A phenylalanine on a short helix, with a tyrosine just before it and a lysine and a histidine just after, gives this site its character: an aromatic patch set among charges. It belongs to 7,8-dihydroneopterin aldolase from Oceanospirillaceae, an enzyme of folate biosynthesis, and the sequence used here may be one domain of it. The binder was a minibinder of 63 residues. All structures and all binding outcomes described below were computed; none was measured in an experiment.

Target sequence: MDKTFIRDLKVHAIIGVYDFERKHAQPLSFDIEMTSDLTKAGESDDLNYAINYAAVSQDVIDLTKSLKPQLIERLADAVAAMILEKYQPESVTIRISKPDAVAAASAVGVEITRSKNSQR

Starting binder sequence: GAAFRREADRMLDEPIRLADEGEDFEPAFSALMAALEADGGERSVLELHYVRKLRERFREERQ

The two are predicted to dock like this:
């Protein structure tokens, strides 16, 4: 299945459970893959058949800054639901990384996959 | 305890405010970090790491 991807989308946002984490934004990194059939976009050169990764990127930034979640699991779920609803890929894989969360690790995070067909 | 936690929370507001105002935030970070180091509790250790990273980001934003 063909993929449209966004790699290392950097967003500064309020996230976490500790009071001190709620006082100022911290960096997050998104890696996003959206599966769809890209044949028609490739054959036609018509934007209407492609996933607008710039618009997706801006929507992810906006949702992340407004949601101010405690858990990255909640954020991942919300972002996946938004992308499926608005951009209608067959599936979306989202990895969210917190590079500053654990001193001994370069990053910690979650990766989820959601599809139009929730049976998966 | 609770008194220290309230003081630490107040102390964190200062370097954030100074950074927003374009003022010298370094003394405020130093004071907070010293207090967290002296306390040494589990939450203070976690907060110390967060504060170090925040200071690094504020330094980068000045340049």

The phenylalanine is F20 of the target. Around it lie the target's Y18, D19, E21, K23 and H24, with Q26 and P27 on a neighbouring strand and a loop running from D100 to A103. The starting binder met this surface with helices 1 and 3. From helix 1, L12 lay against F20 and K23, I16 against K23 and H24, and D13 formed a salt bridge with K23. From helix 3, Y50 covered F20 and E21, L46 sat on Y18, and R57 paired with D100. This starting design was the first parent sequence.

The first variant carried R43M + L54F + F58V. Predicted binding affinity following these changes turned out much lower. In the parent sequence, R43 formed a salt bridge with the target's D19 and lay over F20, while L54 and F58 both rested on H24. The variant's modelled complex was too uncertain for new contacts to be read. Methionine carries no charge, so losing the pairing with D19 may have contributed, but the three changes cannot be separated. The parent sequence was retained.

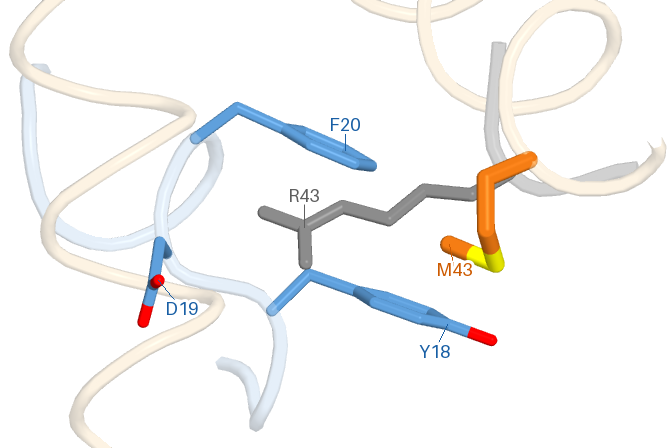
R43M, laid onto the earlier design's pose, with the old side chain in gray, the new one in orange and the target's Y18, D19 and F20 in blue. These views use one predicted model apiece and draw its polar contacts as dashes; the description keeps to bonds found in a majority of the models.

The next variant combined P15A + D20E + R43E. With these applied to the binder, predicted binding went up. P15 and D20, both on helix 1, had made no steady contact with the target; A15 still made none, and E20 came only marginally near H24. E43 gave up the salt bridge with D19 and lay against Y18 and F20, and D9 now also touched K23. Alanine suits a helix better than proline does, which may have helped, though no single change can be credited. All three were carried into the new parent sequence.

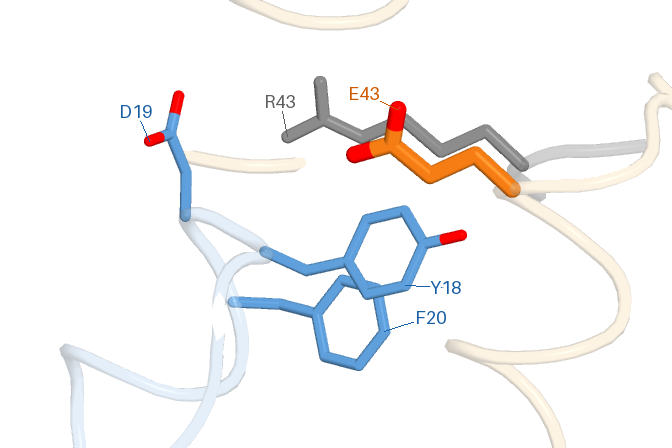
R43E, with the target's Y18, D19 and F20.

E20K + E47K + Y50W followed. The bottom line was much poorer predicted binding. E47 had rested on the target's F20, and Y50 had covered F20 and E21 while its side chain hydrogen-bonded to the backbone of F20 and H24. No reliable arrangement emerged for the variant, so the fate of these contacts is unknown. Two reversals of charge and a bulkier aromatic ring may have been too much together. The parent sequence stayed in place.

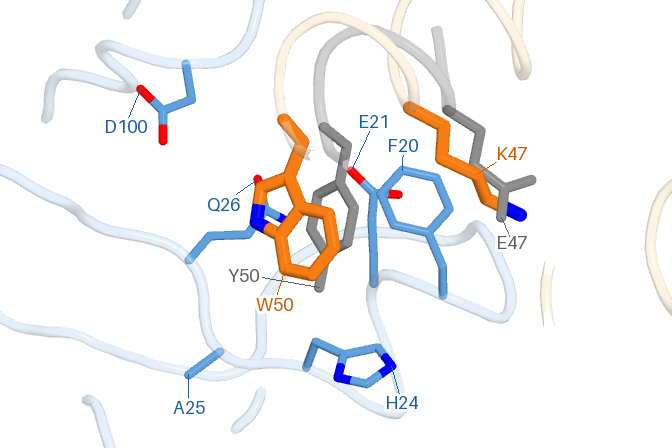
Y50W and E47K, with the target's F20, E21, H24, A25, Q26 and D100.

In the variant L12V + E47L + H49R, predicted affinity turned out much lower. L12 had lain against the target's F20 and K23, E47 against F20, and H49 against V102 and A103, with a side-chain hydrogen bond to the backbone of D100. The model of the variant was again too uncertain to show replacements. Valine is smaller than leucine and may have filled the space beside F20 less well, but the other two changes could equally be responsible. The parent sequence was unchanged.

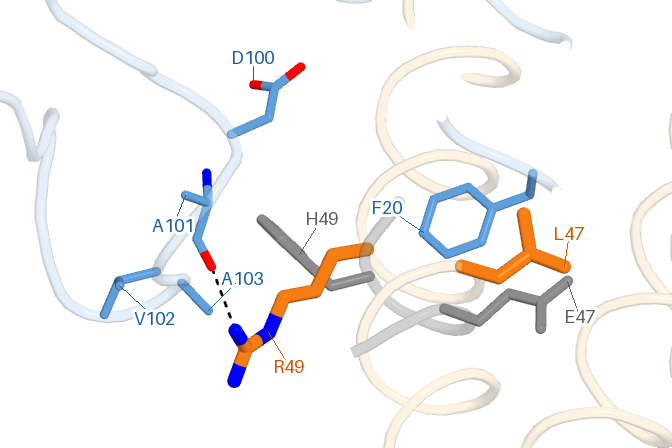
H49R and E47L, with the target's F20, D100, A101, V102 and A103.

When E20T + L46D were applied to the binder, predicted binding went down sharply. T20 lost the faint contact with the target's H24. D46 kept its place against Y18 and even gained a hydrogen bond to it. The likely cost was placing a charged side chain where a nonpolar one had met an aromatic ring, although the pair was not tested separately. The parent sequence was kept.

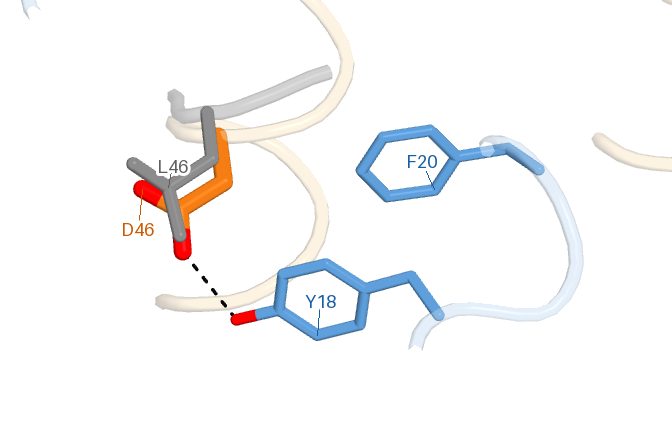
L46D, with the target's Y18 and F20.

D13K was a single change on helix 1. Its bottom line was poorer predicted binding. D13 had both touched the target's K23 and formed a salt bridge with it; K13 still touched K23, but with the same charge. D9 picked up a salt bridge to K23, which evidently did not make up the difference in the prediction. Repulsion between the two lysines is the simplest inference. D13 remained in the parent sequence.

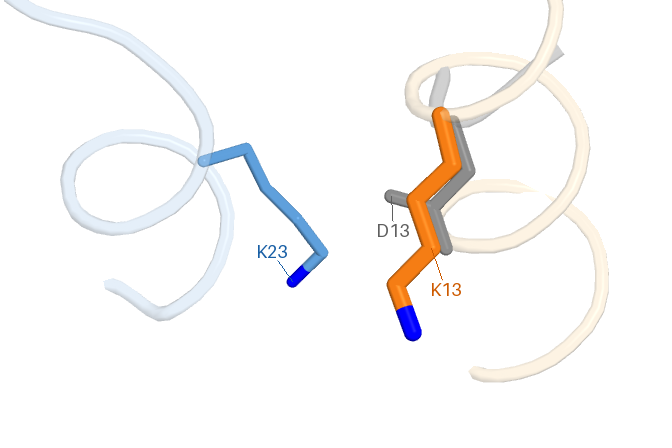
D13K, with the target's K23.

The variant L46E + Y50H had a much lower predicted affinity. The whole binder shifted in the model. E46 touched the target's Y18 and F20 but came close to E21, which has the same charge, and H50 traded E21 for D100 and A101 while keeping F20. L12 moved from F20 and K23 to H24, D13 hydrogen-bonded to H24, and E42 to Y18. Repulsion between E46 and E21 may have helped to displace the binder, though Y50H may have done as much. The parent sequence was retained.

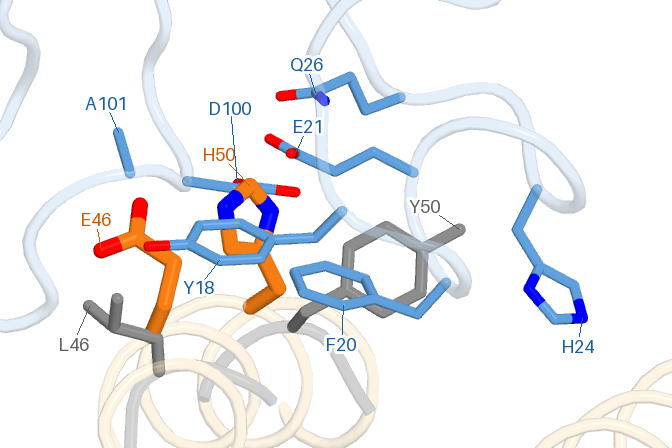
Y50H and L46E, with the target's Y18, F20, E21, H24, Q26, D100 and A101.

With R5E + L46I applied, predicted binding went down. R5 had only grazed the target's F20, and E5 made no steady contact. I46 still rested on Y18, and D9 moved away from the like-charged D19 to form a salt bridge with K23. These contacts do not explain the decline. Isoleucine's different shape may have fitted less well against Y18, but that is only an inference. The parent sequence stood.

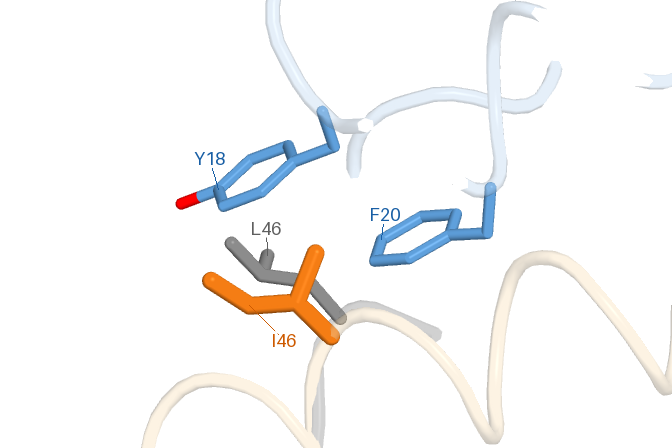
L46I, with the target's Y18 and F20.

For H49Y + R57F + F58R, the bottom line was much poorer predicted binding. In the parent sequence, R57 formed a salt bridge with the target's D100, hydrogen-bonded to the backbone of A25 and lay against P27; H49 held the same loop as D100, and F58 rested on H24. The variant's placement was too doubtful for contacts to be assigned. Phenylalanine cannot replace the charge of R57 opposite D100, a plausible part of the loss. The three changes were not carried forward.

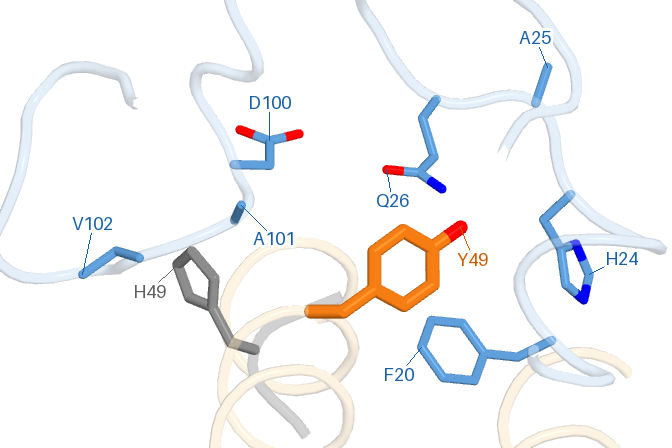
H49Y, with the target's F20, H24, A25, Q26, D100, A101 and V102.

Predicted affinity following D9S + V51A turned out higher. D9 had touched the target's K23 but sat close to D19, an acid beside an acid. S9 hydrogen-bonded to both D19 and K23. V51, on helix 3, had no steady contact with the target, and neither did A51. Relief of the repulsion at D19 is a reasonable explanation, but a contribution from V51A was not ruled out. Both changes entered the parent sequence.

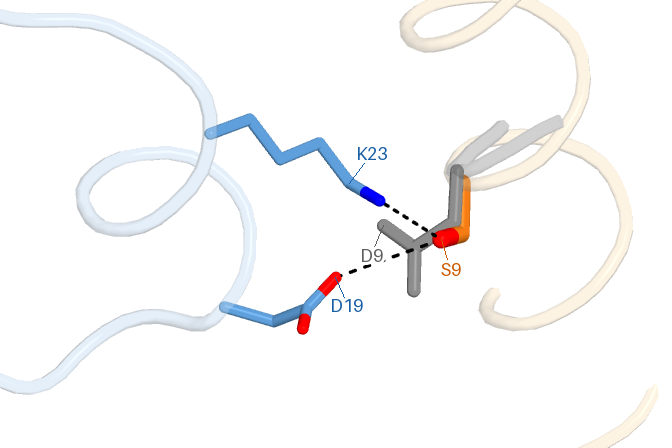
D9S, with the target's D19 and K23.

With E43Q + L46I + F58H applied to the binder, predicted binding went down markedly. Q43 kept the target's Y18, lost F20 and gained a hydrogen bond to D19; I46 touched both Y18 and F20; H58 lost F58's contact with H24. Elsewhere, S9 lost its hydrogen bonds to D19 and K23, L12 moved from F20 to H24, D13 hydrogen-bonded to H24, and R5 formed a salt bridge with D19. Histidine is more polar than phenylalanine and may have been a poorer partner at H24, but the changes were not separated. The parent sequence was kept.

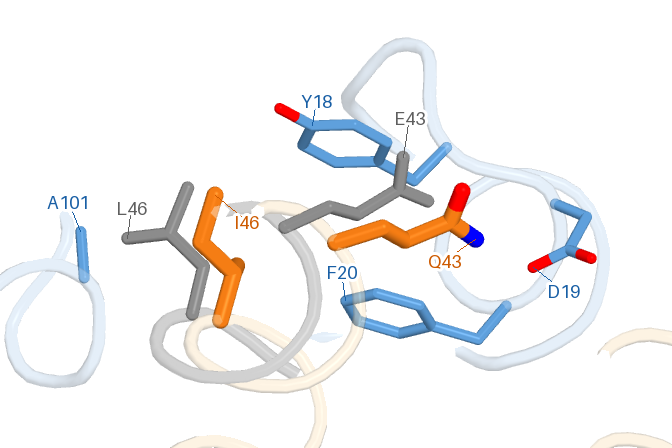
E43Q and L46I, with the target's Y18, D19, F20 and A101.

F58Y was tested alone, and the bottom line was poorer predicted binding. Y58 exchanged the nonpolar contact with the target's H24 for a hydrogen bond to it. H49 lost its hydrogen bond to the backbone of D100, and R57 lost its contact with P27. The added hydroxyl probably brought unwelcome polarity to a position that had served as a nonpolar cover. F58 was retained.

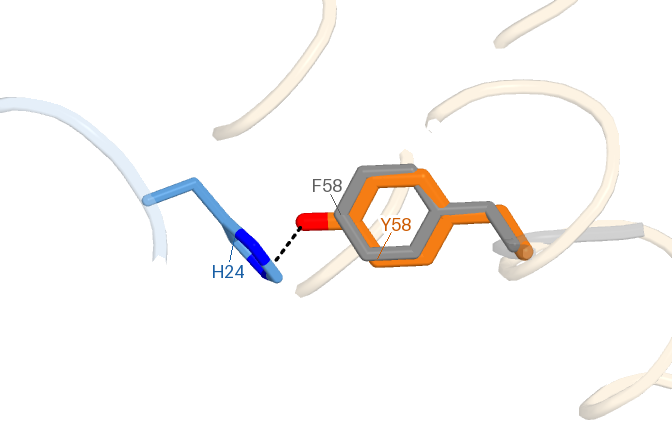
F58Y, with the target's H24.

In the variant L12N + K53E, predicted affinity turned out much lower. L12 had lain against the target's F20 and K23, and K53 against D100. The model gave no dependable contacts for either replacement. An acid near D100 would be expected to be repelled, but the polar asparagine could have been just as harmful. The parent sequence was unchanged.

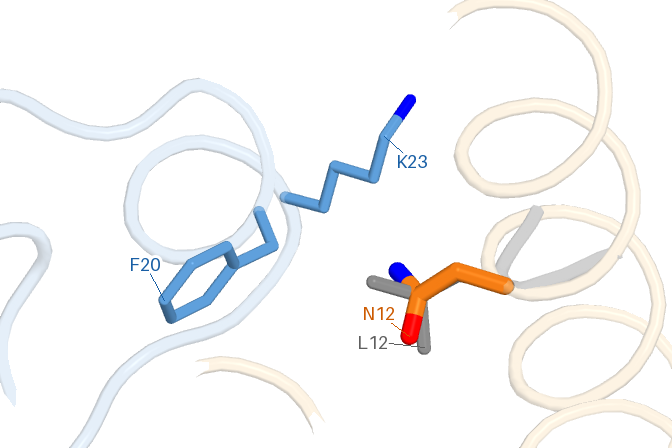
L12N, laid onto the earlier design's pose, with the target's F20 and K23.

With E43W + E47A + Y50W applied, predicted binding went down. W43 gave up the target's Y18 but touched D19 and F20 and hydrogen-bonded to D19. A47 stayed against F20. W50 touched F20, E21 and H24 without Y50's hydrogen bonds to the backbone, and S9 lost its hydrogen bond to D19. The extra aromatic surface brought no predicted gain, perhaps because two tryptophans were too bulky here. None of the three was adopted.

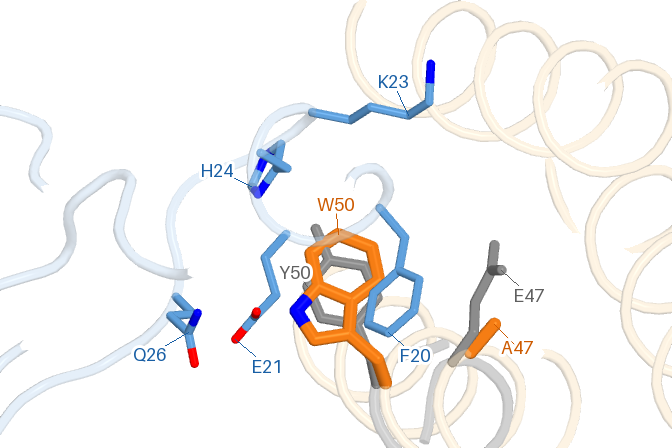
Y50W and E47A, with the target's F20, E21, K23, H24 and Q26.

The bottom line on I16Q + F58Q was much poorer predicted binding. I16 had rested on the target's K23 and H24, and F58 on H24. The predicted complex was too uncertain to show where either glutamine went. Replacing two nonpolar side chains with polar ones probably weakened the cover over H24, though their shares are unknown. The parent sequence stayed as it was.

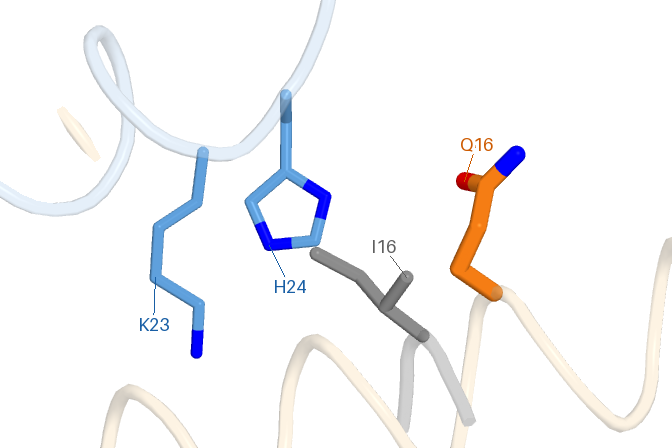
I16Q, with the target's K23 and H24.

Predicted affinity following Y50F turned out higher. The side chain lost its hydrogen bonds to the backbone of the target's F20 and H24, but F50 still covered F20 and E21 and now reached Q26. H49 exchanged its hydrogen bond to the backbone of D100 for direct contact with that residue. The aromatic ring seems to have mattered more than the hydroxyl, which may have been costly to bury. As a single change, Y50F can be credited with the predicted gain, and it joined the parent sequence.

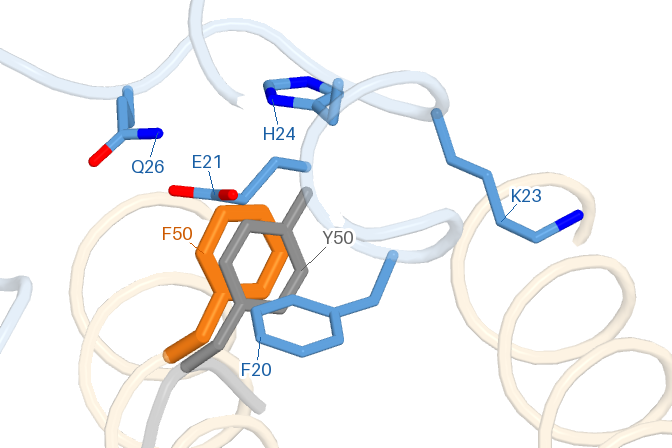
Y50F, with the target's F20, E21, K23, H24 and Q26.

With L54V applied to the binder, predicted binding went down steeply. V54 lost L54's contact with the target's H24. L12, D13 and F50 all gained contacts with H24, while L12, D13 and I16 no longer rested on K23. Valine is smaller than leucine and probably left a gap that the rest of the interface rearranged to fill. L54 was kept.

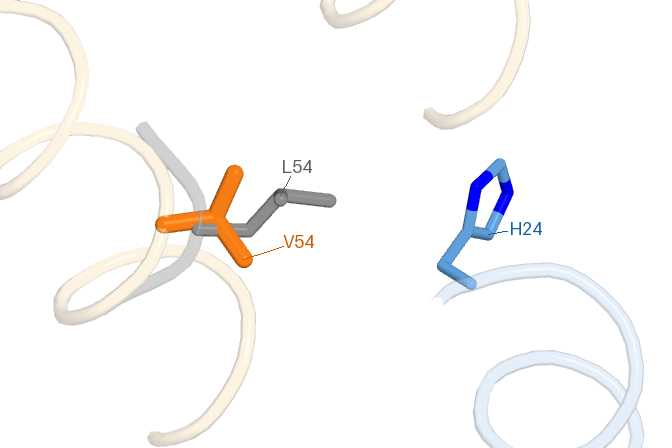
L54V, with the target's H24.

E47D shortened one acidic side chain, and the bottom line was much poorer predicted binding. D47 still touched the target's F20, as did L32, newly. K53 gained a salt bridge with D100, and H49 returned to hydrogen-bonding with that residue's backbone, losing its direct contact. E43, however, came away from F20. These contacts do not explain so large a decline; the shorter side chain may simply have fitted less well. E47 remained.

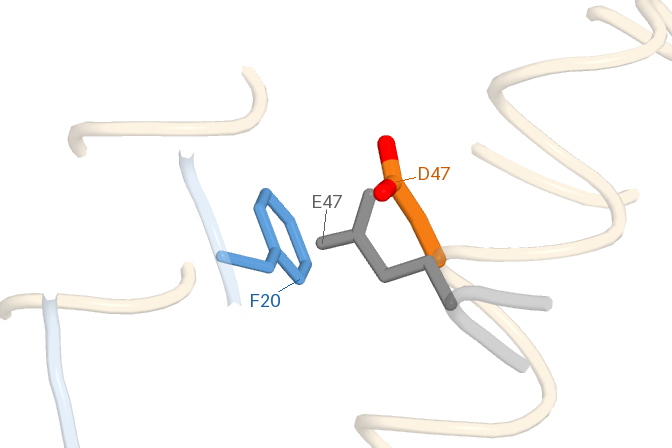
E47D, with the target's F20.

The overall best design was therefore the parent sequence containing D9S, P15A, D20E, R43E, Y50F and V51A. Its predicted binding was much better than that of the starting design, and its modelled interface was confident.

Final binder sequence: GAAFRREASRMLDEAIRLAEEGEDFEPAFSALMAALEADGGEESVLELHFARKLRERFREERQ

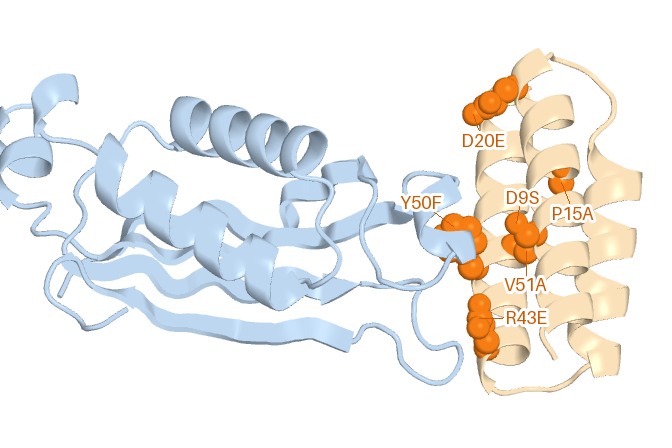
The whole final complex, with the target in pale blue, the binder in pale orange and the side chains that differ from the start shown as orange spheres.

Taken together, the predictions favor a binder that covers the target's F20 and H24 with well-fitted nonpolar side chains and matches the charges around them. Position 50 calls for an aromatic ring without a hydroxyl: phenylalanine improved on tyrosine by itself, whereas tryptophan and histidine appeared only in poorer combinations. Positions 54 and 58, both facing H24, favor leucine and phenylalanine; a smaller residue at 54 and an added hydroxyl at 58 were each unfavorable alone. Leucine at 12 and 46 and isoleucine at 16 also appear worth keeping, although their replacements were always tested alongside other changes.

Among the charged positions, 13 needs an acid opposite K23, since lysine there was predicted to be worse by itself. Position 9, between D19 and K23, seems to suit a small, neutral, hydrogen-bonding serine, with the caveat that V51A came with it. Glutamate is favored at 47, where even aspartate was much worse, and more tentatively at 43, where it arrived with two other changes. Near D100, the predictions give reason to keep H49, K53 and R57, though none was tested alone. What to avoid is polarity or charge in the nonpolar cover, a like charge beside K23, and the assumption that an added hydrogen bond or a larger ring will improve predicted binding.